An arginine on a loop stood out among the mostly uncharged residues of this site, a largely helical patch on a DUF3168 domain-containing protein from Hymenobacter. The binder was a nanobody of 118 residues. Every structure and binding outcome described here came from computer prediction, and none was measured experimentally.

Target sequence: MAPGELLYAALQANPQTAALLGGRIRPNQLEAGAALPAVVYQLVNQQPSARTRRACTLSDEARLQLTVYAAGYAQMSTVALAVRKALADTSFSFDSEGDQYDEAGQIGGRRQDYTIRIPSPL

Starting nanobody: QVQLQESGGGLVQAGGSLRLSCAGSGRTFGRLVVAWFRQAPGKEREFVSSISSDGSDAVYRDSVKGRFTIARDNAANAVYLQMNSLKPEDTAVYYCAAVSYYSPNVYWGQGTQVTVSS

Here is the predicted structure of the unmutated complex.
């Protein structure tokens, strides 16, 4: 299962994030006029495990960034915390977070970086 | 603190309809997102639908889109789930939940049984 599908499933399994976000968990970019709050995610990279270089690896390590967009800073902070809590009991490992501004959408967001190990597609 | 009570469940034949109600207490109910979840025996609880606090934005699980409609009446402190074209796989205990944009609390109702016979 791709990292984005795993993210979607994890957020749908958690009552708080499912209720707040619904299906507003999209790849790549926030569409103009999108309903808020929403999560936009991006697969940053995916590579074989660095610990297994003598043979084909059985797993990949994926880096996934997601950004929480919301109607205001307080809402953004609450939703971002809910997302982090929802993923804490999953295979996603939280790496960092910070605020950013999305020039295309003219909107601020909170970016979170995660790592997940998944079965190799090979 | 918010308390929730579901009603409107029951036994219905496939293809039939039911309307669930979620009655909320307290002044803050109208500021909360309200969602419906369901749990069939031996399965995990799953999201069904949610509605924003002002009622302007509704979200549905893909398997119920076009069959279920969520609505709210903040004057009555109630949220409704109209369930049409019911299928046996819709059989579950249905729960309403209230969630804040601004705090971590999730308030749950006690659940109402929906049984769809073929």
């Amino acid at each position: 299962m791709a990292p984005g599908e795993l993210l979607y499933a994890a957020l749908q399994a958690n009552p708080q994030t499912a209720a707040l976000l619904g299906g507003r968990i999209r790849p790549n970019q926030l569409e103009a006029g999108a309903a808020l709050p929403a999560v936009v995610y991006q697969l940053v990279n995916q590579q074989p495990s660095a610990r297994t270089r003598r043979a084909c690896t059985l797993s990949d390590e994926a880096r996934l960034q997601l950004t929480v967009y919301a109607a205001g800073y307080a809402q953004m902070s609450t939703v971002a915390l809910a997302v982090r809590k929802a993923l804490a009991d999953t295979s996603f490992s939280f790496d960092s977070e910070g605020d950013q501004y999305d020039e295309a959408g003219q909107i601020g967001g909170r970016r979170q970086d995660y790592t997940i190990r998944i079965p190799s597609p090979l | 603190q918010v308390q929730l009570q579901e009603s409107g469940g029951g036994l219905v034949q496939a293809g039939g309809s039911l309307r669930l109600s979620c009655a909320g207490s307290g002044r803050t109910f109208g500021r909360l997102v309200v969602a419906w979840f369901r749990q069939a025996p031996g399965k995990e609880r799953e999201f069904v639908s949610s509605i924003s606090s002002d009622g302007s934005d509704a979200v549905y699980r893909d398997s119920v889109k076009g069959r279920f409609t969520i609505a709210r009446d903040n004057a009555a402190n109630a949220v409704y789930l109209q369930m049409n074209s019911l299928k046996p796989e819709d059989t579950a205990v249905y729960y309403c939940a209230a969630v804040s944009y601004y705090s971590p609390n999730v308030y749950w109702g006690q659940g109402t049984q929906v049984t769809v016979s073929s």

Residues are numbered sequentially along each chain, without an antibody scheme. At the start, the binder's V33, A35, F37, F47, S50 and W108 lay along the target's helix from P15 to L20. In CDR2, V59 rested on the target's G22 and D57 formed a salt bridge with the arginine, R24. CDR3 reached from the target's Q16 to P37, A74, Q75 and T78. All swaps were in the binder, and each candidate was made from and compared with the current lead, initially this design.

## Candidate 1: CDR1 and CDR3

V33F+Y101F was predicted to impair binding, and no reliable pose emerged. V33 had rested on the target's A19 and L20, while Y101 lay against L20, P37 and Q75 and hydrogen-bonded to T78 through its backbone. Crowding at 33 or the missing hydroxyl at 101 could have been responsible.

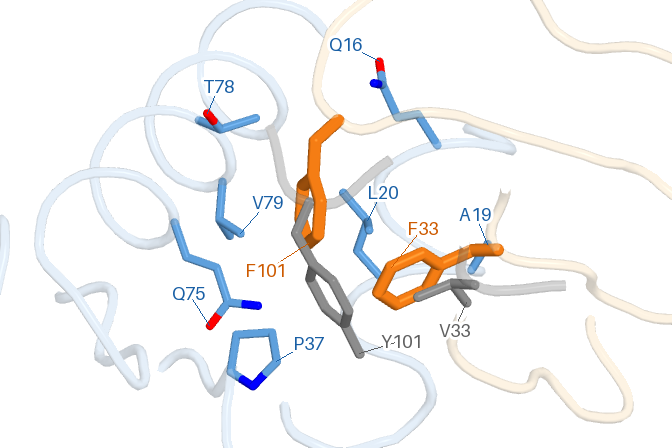
V33F and Y101F near the target's A19, L20, P37 and Q75, with old side chains gray, new ones orange and target residues blue. In every panel, a dashed line is a polar contact in that particular model; the text counts only contacts that most of the models share.

## Candidate 2: positions 103 and 106

S103L+V106I was predicted to improve binding and became the current lead. L103 gave up serine's backbone hydrogen bond to the target's Q16 and only grazed Q16 and T78. The larger I106 kept valine's contact with Q16 and added P15, while the binder's Y102 gained a backbone hydrogen bond to T78. These gains plausibly outweighed the loss.

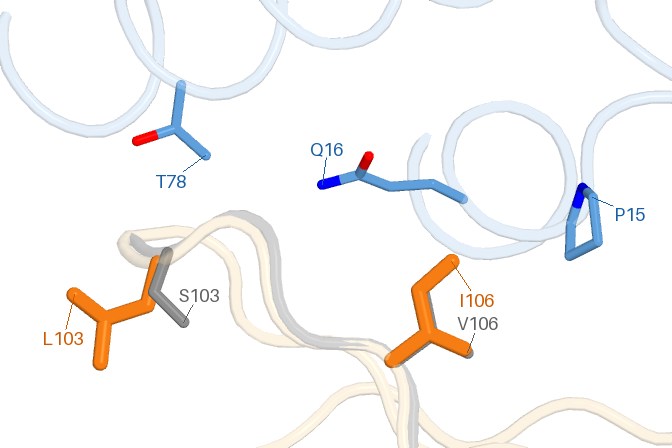
S103L and V106I beside the target's P15, Q16 and T78.

## Candidate 3: positions 50 and 103

With S50L+L103H, the model predicted sharply impaired binding and could not place the nanobody reliably. S50 had brushed the target's A18, A19 and G22, where leucine may not have fitted. Histidine's effect on the light contacts at 103 could not be separated out.

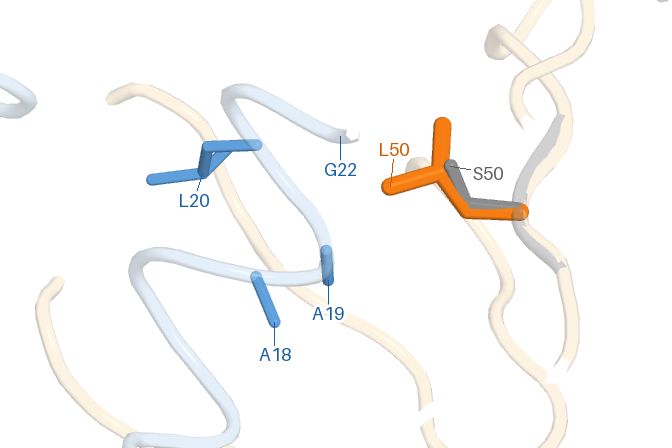
S50L by the target's A18, A19 and G22, laid onto the earlier design's pose.

## Candidate 4: CDR2 and CDR3

D57S+S100R+Y102F was predicted to impair binding severely, leaving the pose uncertain. It removed the acid paired with the target's R24, put a long cation where S100 had skimmed L20 and T78, and took the hydroxyl from the ring lying on A74 and Q75. No single cause could be identified.

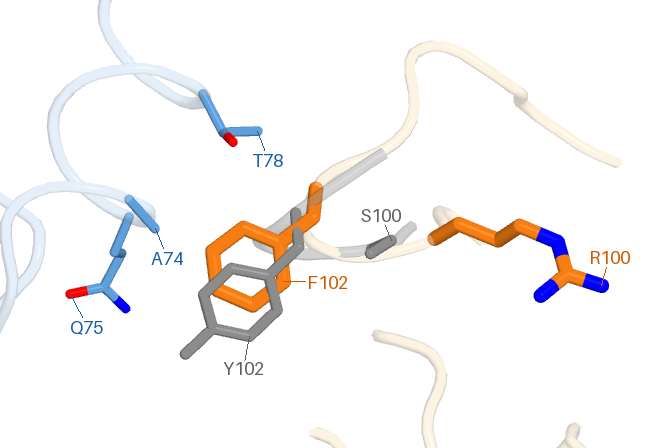
Y102F and S100R with the target's A74, Q75 and T78.

## Candidate 5: positions 101 and 103

Y101W+L103G also greatly impaired predicted binding, with no dependable pose. Tryptophan may have been too broad for tyrosine's place among the target's L20, P37 and Q75. Glycine meanwhile removed a side chain that had made little contact.

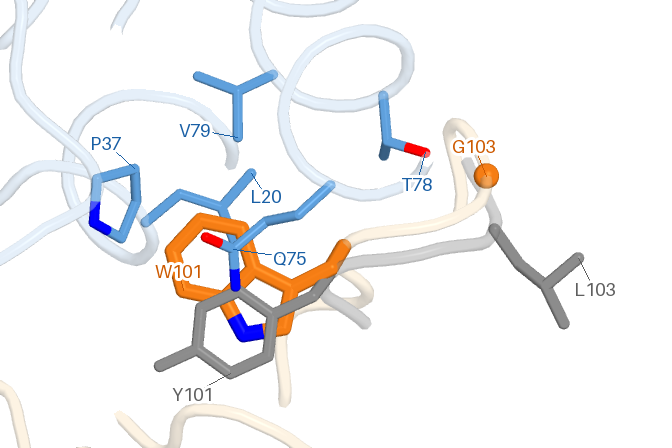
Y101W and L103G near the target's L20, P37, Q75 and T78, laid onto the earlier design's pose.

## Candidate 6: along CDR3

S100G+L103T+P104K was predicted to impair binding. G100 and T103 touched the target only lightly, like their predecessors, but Y102's hydrogen bond to the target's T78 disappeared. Where proline had grazed Q16 and K85, the new lysine sat close to K85, suggesting charge repulsion. Losing proline may also have loosened the loop.

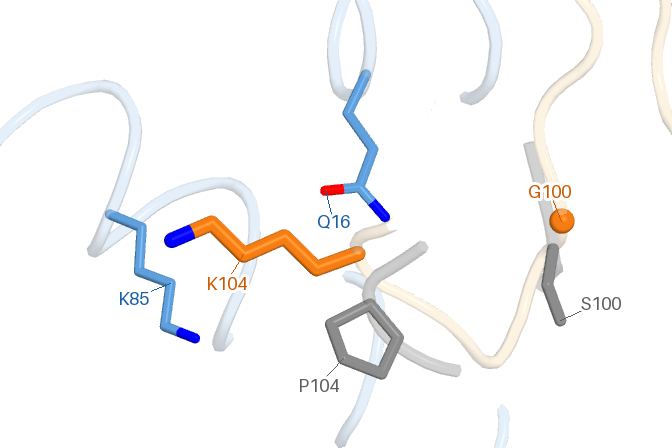
P104K and S100G with the target's Q16 and K85.

## Candidate 7: across the CDRs

For V33L+D57E+Y101T, the prediction was heavily impaired binding and no settled pose. The swaps lengthened the side chains facing the target's A19 and R24 and removed the ring spanning L20, P37 and Q75. Threonine was probably too short to cover that surface, although its effect was not isolated.

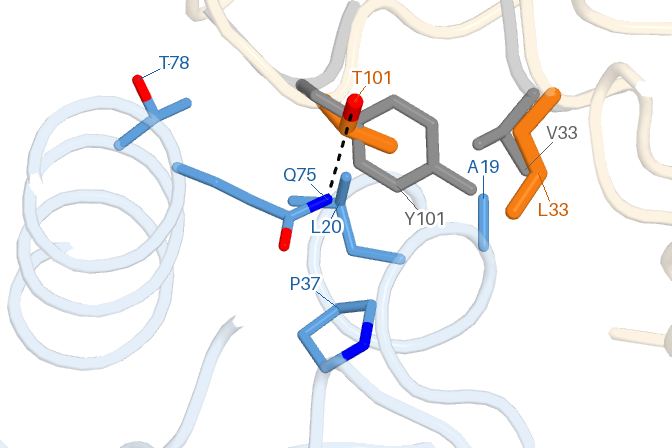
Y101T and V33L near the target's A19, L20, P37 and Q75.

## Candidate 8: positions 57 and 100

D57S+S100N was predicted to impair binding greatly, again without a trustworthy pose. Serine could not supply the charge that paired with the target's R24, and asparagine added bulk where S100 had only skimmed L20 and T78. Either might have contributed.

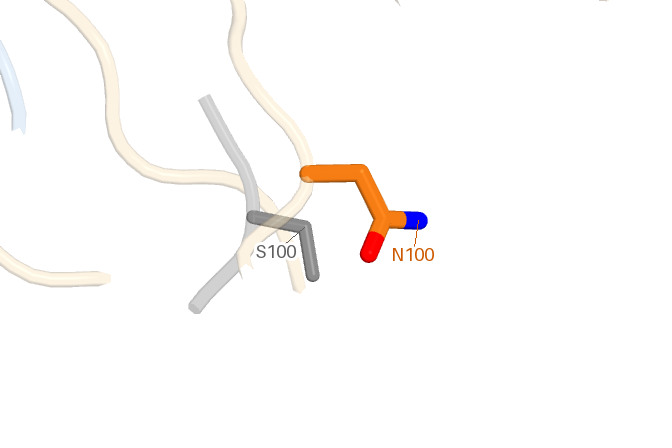
S100N, with no target residue close enough to be drawn.

## Candidate 9: positions 100 and 102

Under S100G+Y102W, predicted binding was badly impaired and the pose became unreliable. G100 had still allowed a pose in candidate 6, so suspicion fell on tryptophan, perhaps too large for tyrosine's place on the target's A74 and Q75.

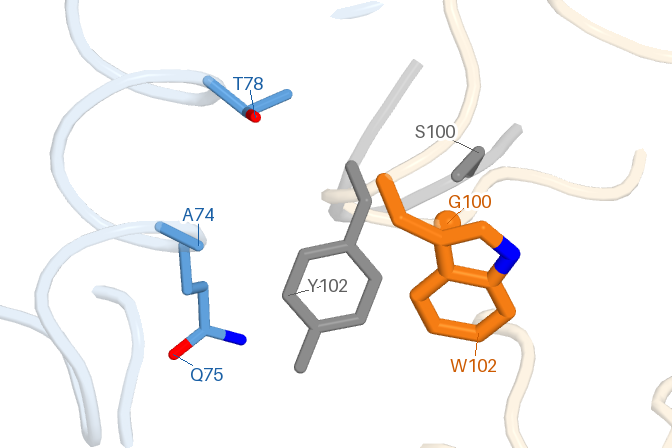
Y102W and S100G with the target's A74, Q75 and T78.

## Candidate 10: positions 57 and 103

D57G+L103R was predicted to impair binding. G57 made no lasting contact, while R103 grazed the target's Q16 and T78 much as leucine had. The lost salt bridge to R24 was the likelier cause, though a pose survived without it.

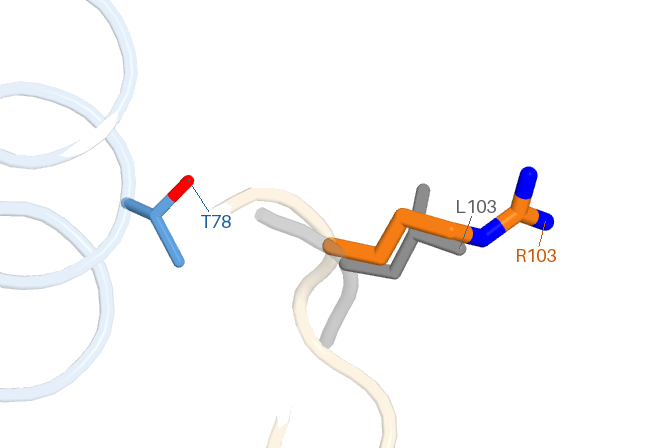
L103R beside the target's T78.

## Candidate 11: positions 103 and 104

L103Y+P104W was predicted to impair binding by a wide margin, and no convincing pose was found. The old residues had only light contact with the target's Q16, T78 and K85. Large rings may have crowded this region or reshaped a loop no longer constrained by proline.

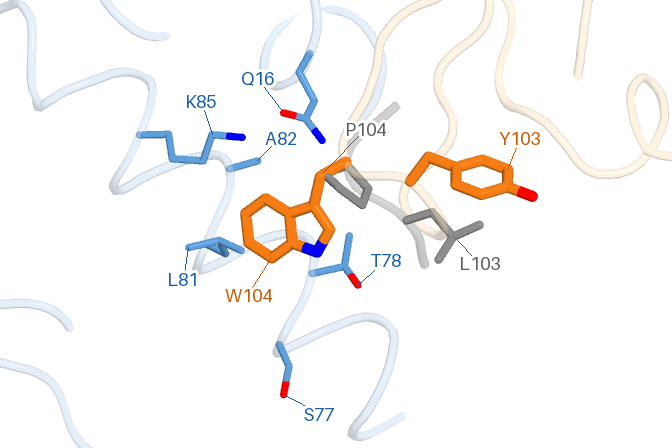
L103Y and P104W near the target's Q16, T78, L81 and K85, laid onto the earlier design's pose.

## Candidate 12: positions 56, 103 and 106

The model predicted that S56G+L103S+I106V would impair binding. Position 56 made no steady contact either way, and the other swaps undid candidate 2. S103 regained its backbone hydrogen bond to the target's Q16, but V106 fell short of P15 and Y102 lost its bond to T78, consistent with the earlier reading.

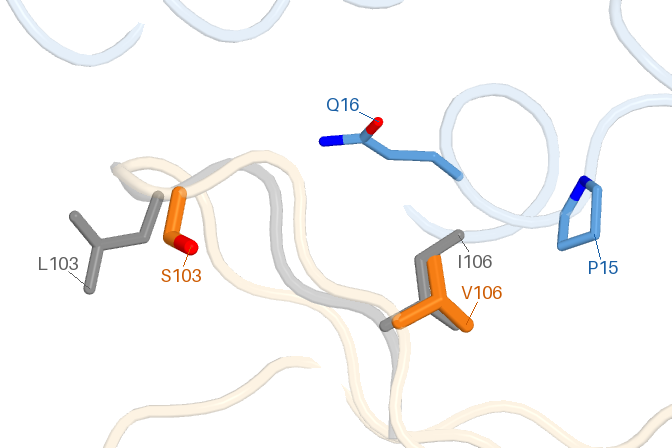
L103S and I106V beside the target's P15 and Q16.

## Candidate 13: CDR1 and CDR2

L32Y+V59F was predicted to improve binding greatly and took over as the current lead. F59 extended valine's contact with the target's G22 to G23, although the binder's F37 lost contact with A18. Glycines leave backbone exposed for a flat ring to cover, which may explain the gain. Neither residue at 32 held a contact, but an indirect contribution remained possible.

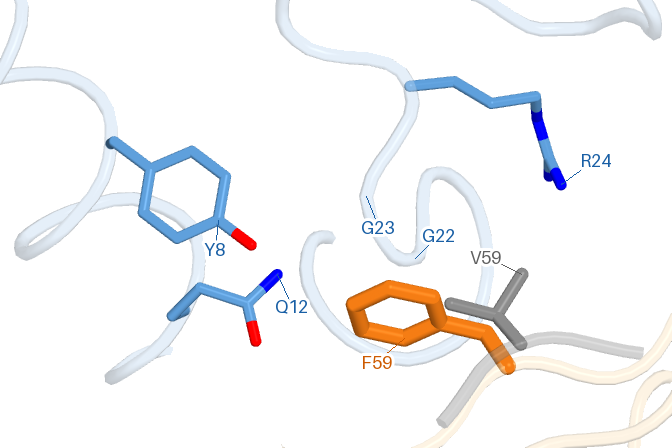
V59F beside the target's G22, G23 and R24.

## Candidate 14: positions 35 and 103

A35L+L103Y was predicted to impair binding drastically and yielded no credible pose. A35 had sat directly on the target's A19, probably with little room for leucine. Tyrosine at 103 had also been in candidate 11, so either enlargement could have been at fault.

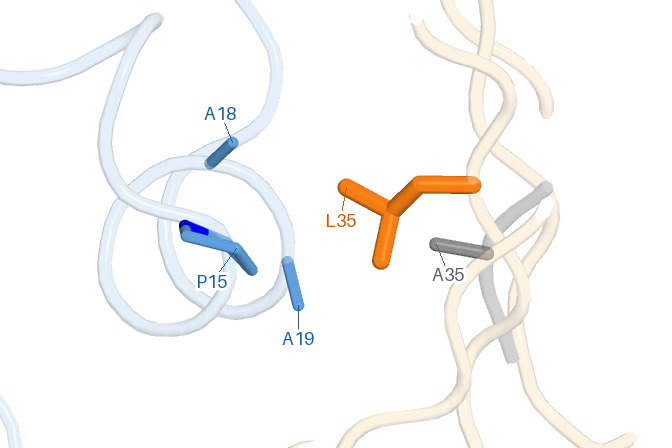
A35L facing the target's P15, A18 and A19.

## Candidate 15: positions 31, 102 and 103

R31E+Y102I+L103G improved predicted binding, making it the current lead. I102 kept tyrosine's packing on the target's A74 and Q75, and the backbone hydrogen bond to T78 passed from 102 to G103, perhaps helped by glycine's flexibility. Position 31 had no steady contact before or after, so contacts did not explain its role. G103's presence here suggested that W101 had been the main problem in candidate 5.

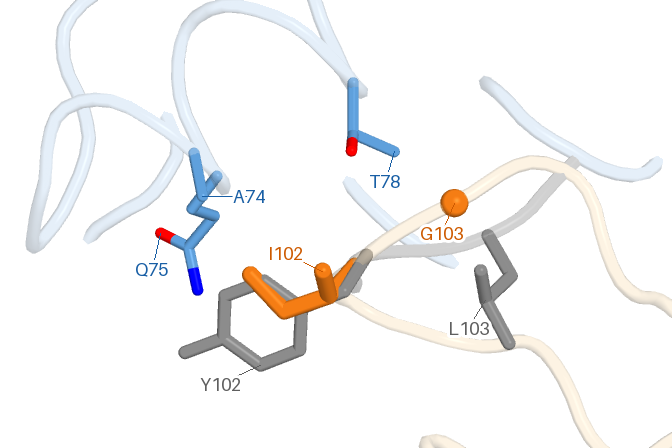
Y102I and L103G beside the target's A74, Q75 and T78.

## Candidate 16: positions 59 and 102

F59H+I102F was predicted to impair binding. The smaller, more polar H59 kept the target's G22 but lost G23, while F102 covered A74 and Q75 as isoleucine had. The contacts pointed to position 59 without proving it.

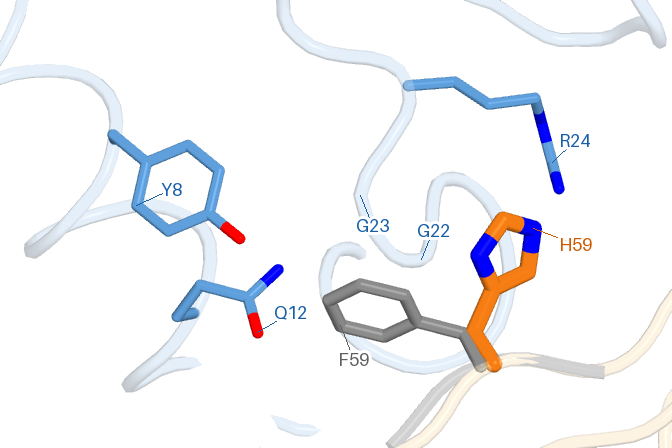
F59H beside the target's G22, G23 and R24.

## Candidate 17: positions 100 and 106

With S100A+I106R, binding was predicted to be severely impaired, and the pose was unresolved. Alanine removed a hydroxyl near the target's L20 and T78. Arginine replaced a compact hydrophobic contact on Q16 with a long, charged chain, arguably the greater disruption.

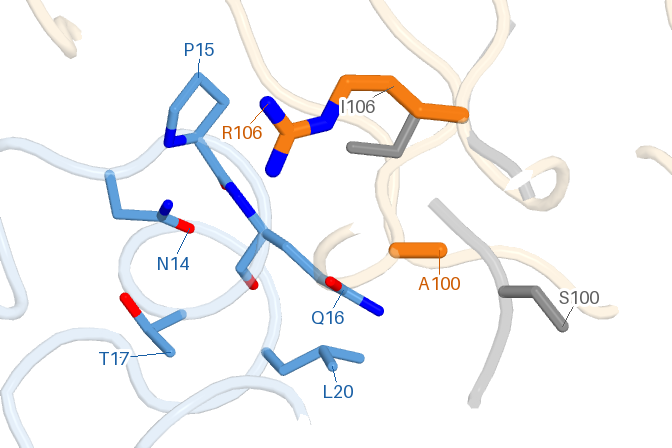
I106R and S100A near the target's P15, Q16 and L20, laid onto the earlier design's pose.

## What the target wanted

Candidate 15 was the best design overall, carrying R31E+L32Y+V59F+Y102I+S103G+V106I relative to the start. Its predicted binding was greatly improved, and its interface was modelled with confidence.

Final nanobody: QVQLQESGGGLVQAGGSLRLSCAGSGRTFGEYVVAWFRQAPGKEREFVSSISSDGSDAFYRDSVKGRFTIARDNAANAVYLQMNSLKPEDTAVYYCAAVSYIGPNIYWGQGTQVTVSS

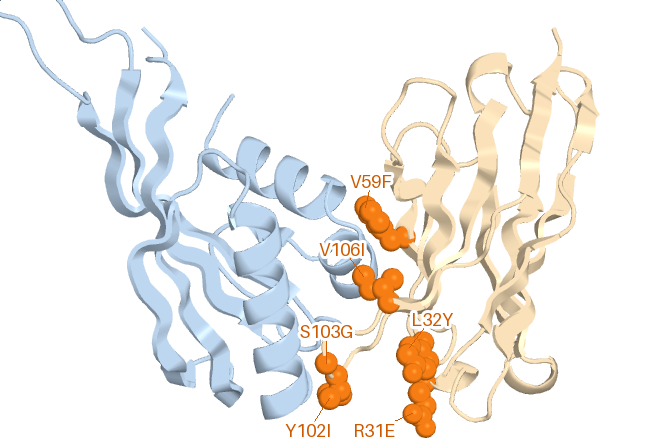
The final complex, with the target pale blue, the binder pale orange and side chains that differ from the start as orange spheres.

The predictions favored hydrophobic cover for the target's P15 to L20 helix, supplied by the binder's compact V33, V99 and I106 and the framework aromatics F37, F47 and W108. On the target's loop, they favored aspartate at binder position 57 opposite R24 and phenylalanine at 59 over G22 and G23. In CDR3, they favored tyrosine at 101 against the target's L20, P37 and Q75, isoleucine at 102 on A74 and Q75, and a backbone hydrogen bond to T78, finally made by G103.

Swaps always came in groups, so the warnings apply to combinations. Predicted binding suffered in every candidate that enlarged binder positions 33, 35 or 50, replaced D57, S100, Y101 or P104, or put tryptophan at 102, a ring at 103 or arginine at 106. The predictions therefore favored keeping side chains small opposite the target's A19 and keeping positive charge away from its K85.